# Designing a minibinder against Asp-hemolysin

The target, Asp-hemolysin: MSSKKWVSICLLNTMSSTLSIRNASLSWGKWHEDGDQDNEISNSEVDNKTARSNESVKINSCGREGSPSGTMGGFEIYDGETKIGKIHWDCPWGGDNEFVVDERDEGYMVDVGSWSSQDAIGTVQVAVDKLD

The starting minibinder: MKEEKFIDILALKEDFVTEYLEVLSAISELDEKEREKLEKKFAKLKKKIFYFIEKYGVSFFDIGEAVKYDKDAAEMIKEIIKELKELKEEIEKQ

Predicted complex (target, then binder):
């Protein structure tokens, strides 16, 4: 049974170096395996995700069954020890969605594709590159 | 020269992303010596691309949407795609 409040973030790494995740956390909802809302994963499992050059990594979250809640949270993206930025969202039970990139290092590009302000945020394509 | 008035926005965005990623893949195959020079060329092109994206308020994934705001954007995107193809060919000759 799927939650109607969800986000799927497809990070495309267009850098030559590896993209990594840190400080994944949720205020509401759960993380889960791609394509399987019933298979919950931890903050640590999200933090262990990486994308090599020209690869994508998926990060998925949804509301919890049996609760009138959505998903709200975020994570930071890194190039080695350099923080690229912070991605966070709010897909609330009621009201409009929010999807934001904050704290971006000016030496990097973090480009966000389309997403829905209503219902589920949906699948958000994000491209990450280094500006030399 | 006679140009079609129809602009295929979907083709522009698909071609752009495809060619961008092909340059990235081609650079990854180079020896360190050749890579530095060609990475500098790609970096200059990246700055042009991301300036365009910021100027029109569009996405890397949907660059063709700029045509809705400025008809000249189609030619700019075509030129960017051409530059990406030319860089890819230069890399592949290494």
């Amino acid at each position: 049974m799927s939650s109607k409040k969800w986000v799927s973030i497809c990070l495309l790494n267009t850098m030559s170096s590896t993209l990594s995740i840190r400080n994944a956390s949720l205020s509401w909802g759960k993380w889960h395996e791609d394509g399987d809302q019933d298979n919950e994963i931890s903050n640590s499992e999200v933090d262990n995700k990486t994308a090599r050059s020209n690869e994508s990594v998926k990060i998925n979250s949804c509301g919890r069954e049996g609760s009138p809640s959505g998903t709200m949270g975020g994570f930071e993206i890194y190039d080695g020890e350099t923080k690229i930025g912070k991605i966070h969202w709010d897909c609330p039970w009621g009201g409009d969605n929010e999807f934001v990139v904050d704290e971006r290092d000016e030496g990097y590009m973090v480009d966000v594709g389309s997403w829905s302000s209503q219902d589920a945020i949906g699948t958000v394509q994000v491209a990450v590159d280094k500006l030399d | 020269m006679k140009e079609e008035k129809f602009i295929d926005i979907l083709a522009l965005k698909e071609d752009f992303v495809t060619e961008y990623l092909e340059v990235l893949s081609a650079i990854s195959e180079l020896d360190e010596k050749e890579r530095e020079k060609l990475e500098k060329k790609f970096a200059k092109l990246k700055k042009k691309i991301f300036y365009f994206i910021e100027k029109y308020g569009v996405s890397f994934f949907d660059i063709g949407e700029a045509v809705k705001y400025d008809k000249d954007a189609a030619e700019m995107i075509k030129e960017i795609i051409k530059e990406l193809k030319e860089l890819k060919e230069e890399i592949e000759k290494q």

All structures and all gains or losses in binding were computed, and none was checked by experiment.

## The edges of the site and the central loop

The first design made the changes S25K/F50K/S59G. In the starting binder, Ser25 grazed target Asn54, Phe50 rested on target Met109 and Leu131, and loop residue Ser59 hydrogen-bonded to target Asp111. The changes were predicted to leave the binder holding the target less tightly. Lys50 formed a salt bridge with target Asp129 and bonded to the backbone of target Lys130, but the binder shifted, trading several contacts for others. The new polar contacts probably did not repay the lost hydrophobic packing, and the starting sequence remained the template for further changes.

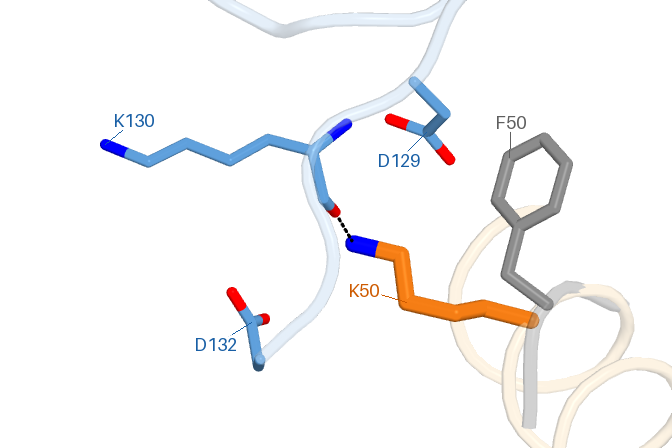
F50K near target Asp129, Lys130 and Asp132, with the old binder laid onto the new pose, the old side chain gray, the new one orange and target residues blue. Dashes in these pictures mark polar contacts in a single prediction; the text goes by what most predictions agree on, which may be fewer bonds.

Next, S28N/D72E altered positions in the binder's first and fourth helices, neither in steady contact with the target. The pair made for a better predicted binder and became the template. Asn28 hydrogen-bonded to target Ser53, while Glu72 found no lasting partner. The longer reach of asparagine was the likely reason, although neither change was tried alone.

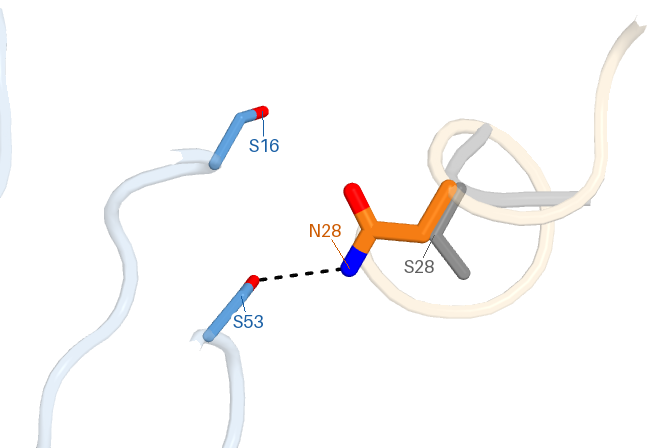
S28N beside target Ser16 and Ser53.

V58N/F61N changed the binder's loop, where Val58 brushed target Asp111 and Phe61 lay across target strand residues Leu12, Gln125, Val126 and Ala127. Per the model, this probably impaired recognition severely. No reliable pose emerged, so there were no new contacts to read. A small polar amide presumably could not cover the surface that the phenyl ring had buried.

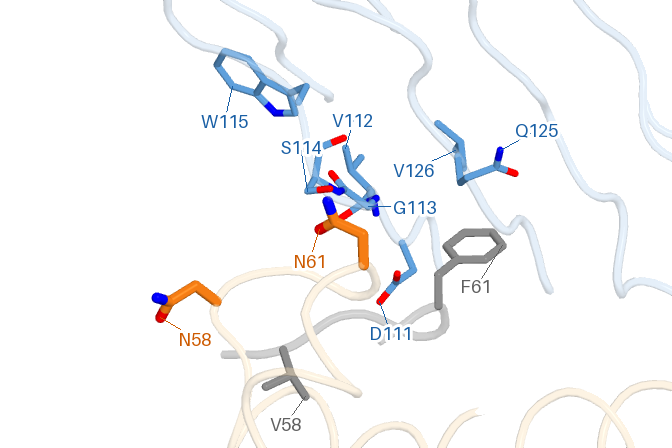
V58N/F61N laid onto the template's pose, near target Asp111, Gln125 and Val126.

In L21S/S59N/F61H, the binder gave up Leu21, which touched target Leu12 and Asn54, along with the Ser59 hydroxyl at target Asp111 and the Phe61 ring on the strands. The variant was computed to reduce affinity. Ser21 hydrogen-bonded to target Asn54, Asn59 leaned on target Gly113, and His61 reached only target Gln125. A looser grip by the loop may have outweighed the hydrogen bonds gained along the helices.

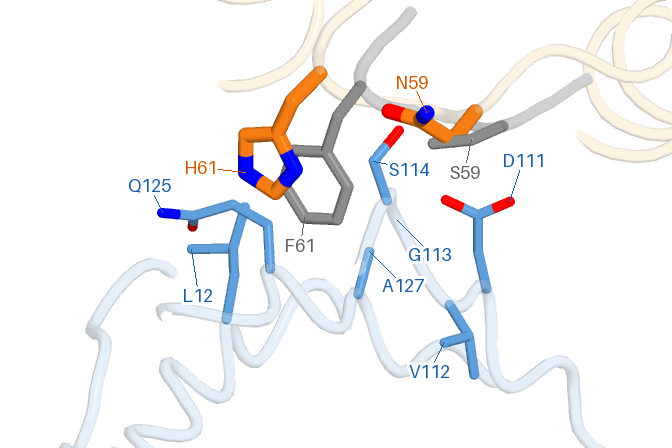
S59N/F61H among target Leu12, Asp111, Gly113 and Gln125.

## The helices and the aromatic contacts

N28Q/F50L replaced the binder's amide at target Ser53 and its ring over target Met109 and Leu131. The prediction was that the binder held on less tightly. Gln28 lay against target Ser16 without the hydrogen bond, and Leu50 kept only target Leu131. Either an overlong amide or a smaller hydrophobic surface could have been responsible.

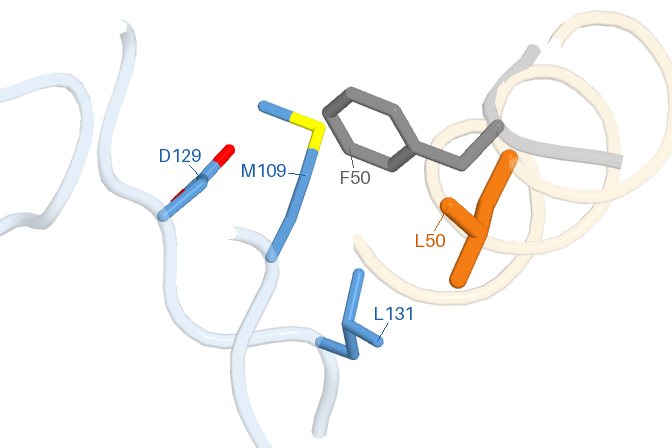
F50L with target Met109, Asp129 and Leu131.

N28T/F50Y/S59R changed the same two binder positions, plus the serine bonded to target Asp111. In the model, it made for a far worse binder. Thr28 only skimmed target Ser16 and Ser53, and Arg59 left the aspartate for target Val112, Gly113 and Ser114. Tyr50 kept the ring's packing and added a hydrogen bond to target Asp129, so the bonds lost at binder positions 28 and 59 seemed the likelier cause.

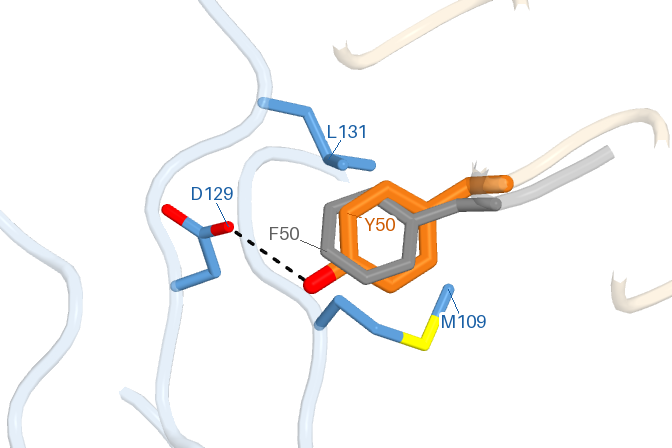
F50Y facing target Met109, Asp129 and Leu131.

L21I/K47A exchanged binder Leu21, which sat against target Leu12 and Asn54, and binder Lys47, which scarcely met target Leu131 and Asp132. Per the model, it probably impaired recognition. Ile21 held target Asn54 only through a backbone hydrogen bond, and binder Lys46 lost its bond to the backbone of target Lys130. Isoleucine branches close to the main chain and may have fitted poorly, but the contacts did not settle the cause.

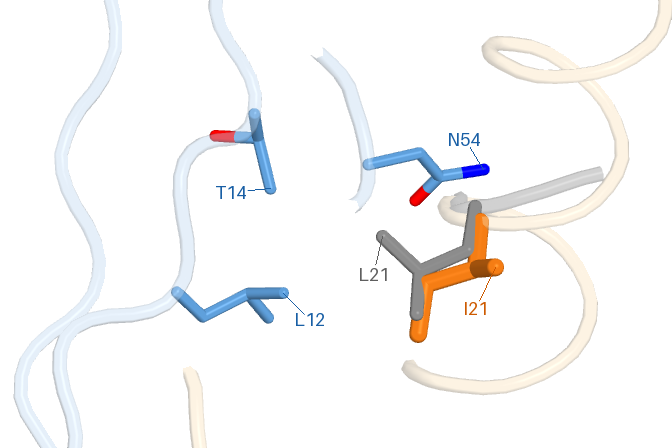
L21I near target Leu12, Thr14 and Asn54.

N28Q/F61W enlarged both the binder's amide at target Ser53 and its ring on the target strands. This variant sharply reduced predicted affinity. Gln28 touched target Ser53 without bonding, and binder Lys46 again let go of target Lys130, yet Trp61 kept all of the phenylalanine's partners. The contacts hardly explained so large a drop, though the bulkier indole may have sat less comfortably.

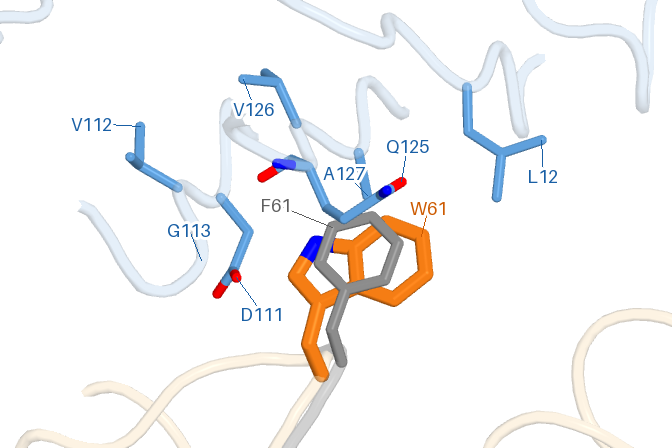
F61W against target Leu12, Gln125, Val126 and Ala127.

Y20F/L21K/F50Y came next. Binder Tyr20 had touched target Thr14 and hydrogen-bonded to target Asp129, Leu21 had met target Leu12 and Asn54, and Phe50 had covered target Met109 and Leu131. The design was predicted to bind more tightly and became the template, with S28N/D72E retained.

Phe20 stayed on target Thr14, and Lys21 lay along target Asn54 with a backbone hydrogen bond. Tyr50 kept the hydrophobic patch while bonding to target Asp129, so the hydroxyl serving that aspartate had in effect moved from the first helix to the second. That may have suited it better, though no change was isolated. Binder Lys46 lost its bond to target Lys130 here too, suggesting that this bond was dispensable.

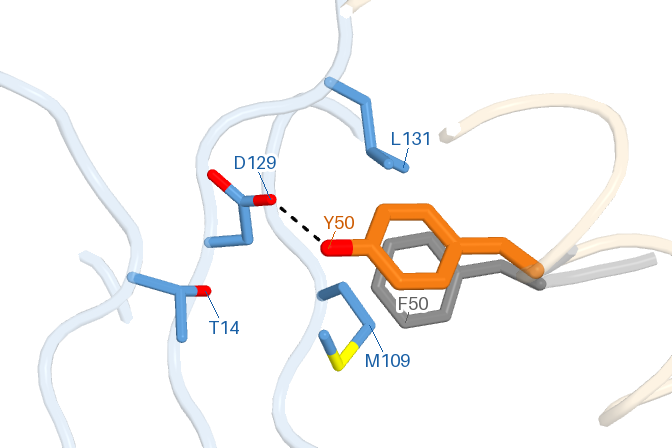
F50Y with target Thr14, Met109, Asp129 and Leu131.

## The outer positions and the loop's rings

E36K/K44P/A66V altered binder residues that had no steady contact with the target. It made for a worse predicted binder. The new residues also stayed clear, so contacts offered no explanation. Proline lacks a backbone amide hydrogen and may have disturbed the second helix, which carried Lys46 and Tyr50.

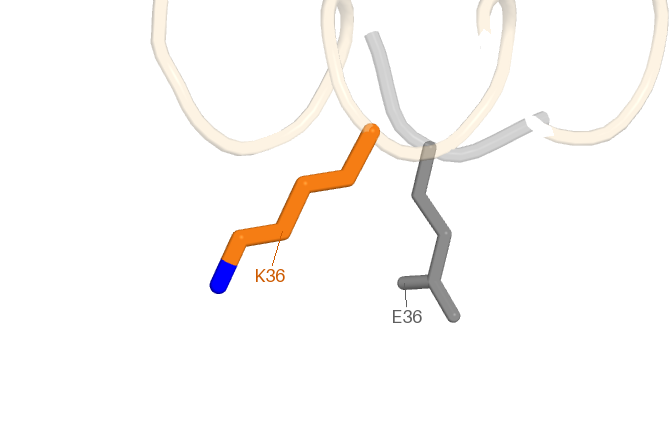
E36K, with no target residue close enough to be drawn.

In D8E/F60M/D70S, only binder Phe60 had engaged the target, resting on its Asp111 and Ala127 and bonding to that aspartate through the backbone. Per the model, recognition probably stayed about the same, and the template was kept. Met60 preserved both interactions with target Asp111 but lost target Ala127, while Lys21 no longer lay against target Asn54. A backbone bond needs no particular side chain, which may explain the tolerance for another large hydrophobic residue.

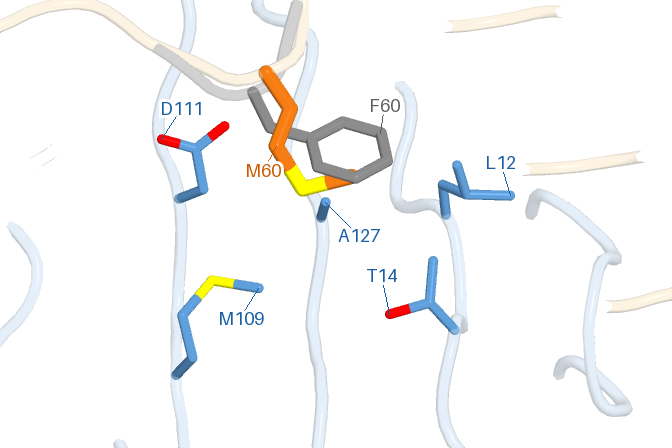
F60M near target Leu12, Asp111 and Ala127.

K47Q/F61I replaced a binder lysine that grazed target Asp132 and the ring spanning target Leu12 and Gln125 through Ala127. The variant lowered computed affinity. Gln47 remained marginal, Ile61 reached only target Gln125, and Ser59 lost its bond to target Asp111. A branched aliphatic group seemed unable to seat the loop as the flat ring had.

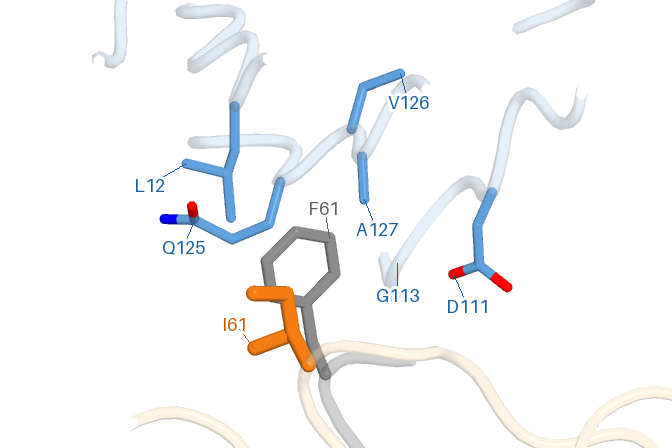
F61I beside target Leu12, Asp111, Gln125 and Ala127.

F20G/V58K/F60L changed binder Phe20 on target Thr14, Val58 at the fringe of target Asp111, and Phe60 on target Asp111 and Ala127. The resulting binder was expected to hold the target far less tightly. It could not be placed with confidence. Glycine removes packing and tends to destabilize helices, but the loop changes may have contributed too.

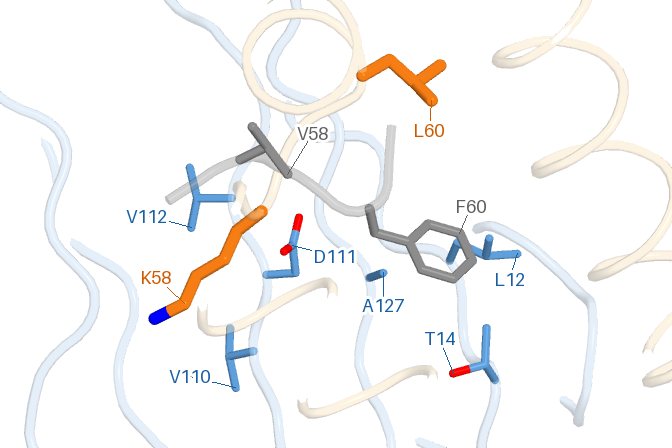
V58K/F60L laid onto the template's pose, near target Thr14, Asp111 and Ala127.

## Around the target's aspartates

K46R/S59D/D62E altered binder Lys46, salt-bridged to target Asp129, along with Ser59, bonded to target Asp111, and Asp62, which brushed target Ser114. It made for a much worse modelled binder. The pose moved, with Arg46 pairing with target Asp111 and Asp59 bonding to target Ser56. Repulsion between the new aspartate and target Asp111 plausibly drove the rearrangement.

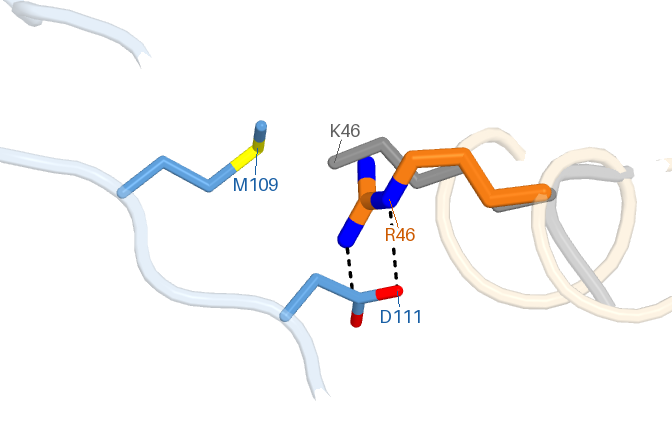
K46R near target Met109 and Asp111, with the old binder laid onto the new pose.

K21E/S59G/F61V replaced the binder's lysine at target Asn54, its serine at target Asp111 and its ring on the strands. Per the model, this probably impaired recognition greatly. No dependable pose was found. Losing both hydroxyl and ring likely unseated the loop, and an added negative charge may have suited this acidic site poorly.

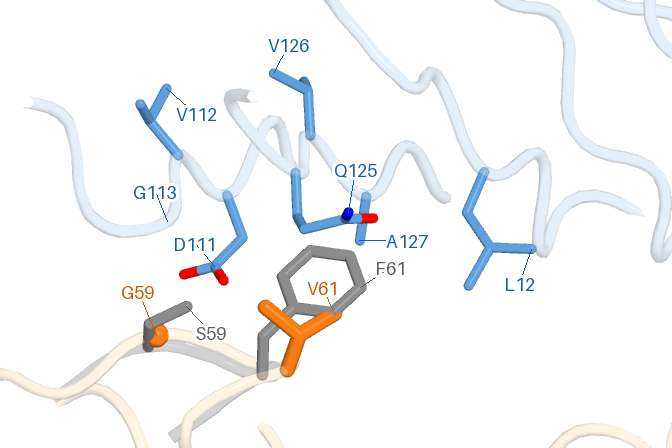
S59G/F61V with target Leu12, Asp111, Gln125 and Ala127.

F20I/L24K/Y50F changed binder Phe20 on target Thr14, Leu24 on target Thr14 and Asn54, and Tyr50 on target Met109, Asp129 and Leu131. The variant was computed to reduce affinity steeply. Its placement was uncertain, but the chemistry suggested two costs: a charge had entered the packing around target Thr14, and neither binder position 20 nor 50 now offered target Asp129 a hydroxyl.

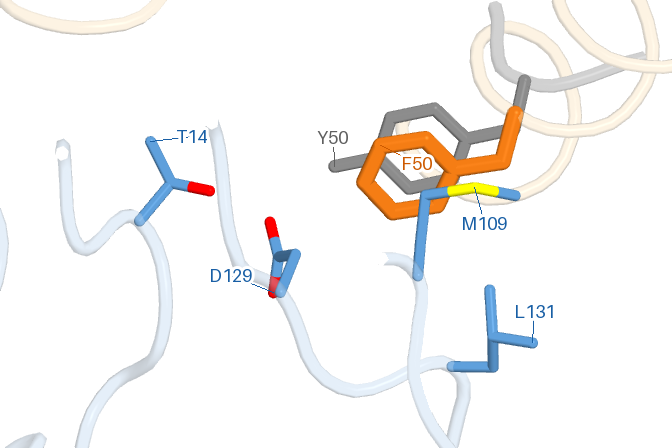
Y50F near target Thr14, Met109, Asp129 and Leu131.

E39S/I53R/F61H altered binder Glu39 and Ile53, in glancing contact with target Ser16 and Asp111 respectively, and Phe61 on the target strands. The binder was predicted to hold on less tightly. Arg53 gained a salt bridge to target Asp111 and Phe60 reached target Leu12, but Ser59 lost its hydrogen bond and His61 missed target Val126 and Ala127. The new ion pair apparently did not make up for these losses in the loop.

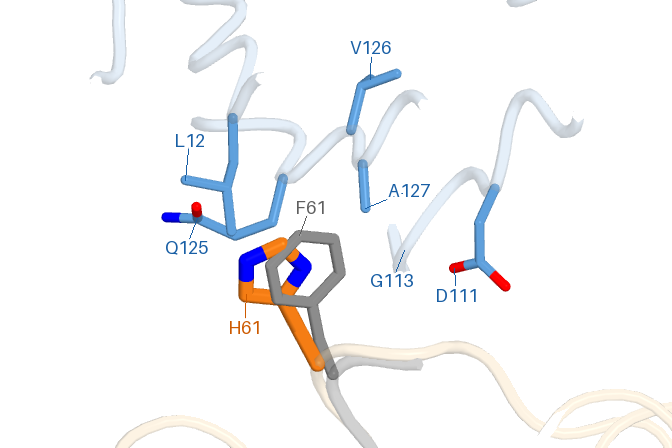
F61H among target Leu12, Gln125, Val126 and Ala127.

## The interface as a whole

The best design combined S28N/D72E with Y20F/L21K/F50Y. It was predicted to bind far better than the starting binder, through a confidently modelled interface.

Its sequence: MKEEKFIDILALKEDFVTEFKEVLSAINELDEKEREKLEKKFAKLKKKIYYFIEKYGVSFFDIGEAVKYDKEAAEMIKEIIKELKELKEEIEKQ

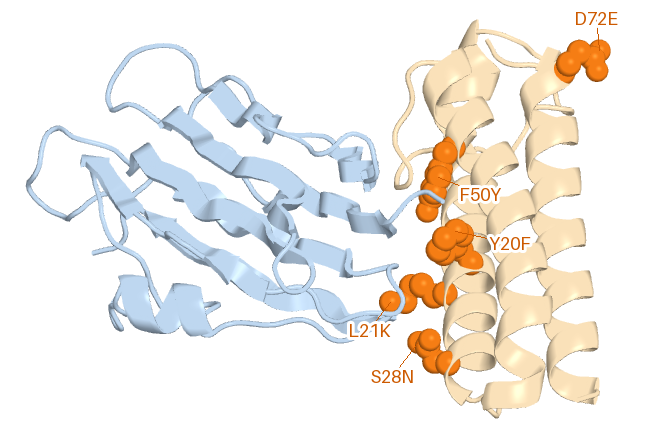
The whole final complex, with the target pale blue, the binder pale orange and side chains that differ from the start as orange spheres.

The predictions favored a binder loop with Ser59 and the backbone of residue 60 bonded to target Asp111, and Phe61 spread over target Leu12 and Gln125 through Ala127. Position 60 accepted phenylalanine or methionine, whereas every design that replaced Ser59 or Phe61 fared worse, always alongside other changes.

On the binder's first helix, they favored hydrophobic Phe20 and Leu24 around target Thr14, Lys21 at target Asn54, and the short amide of Asn28 at target Ser53. On the second, they favored Lys46 and Tyr50 at target Asp129, with the tyrosine ring covering target Met109 and Leu131. They argued against proline or glycine in these helices, an acid facing target Asp111, and giving up aromatic packing for new salt bridges.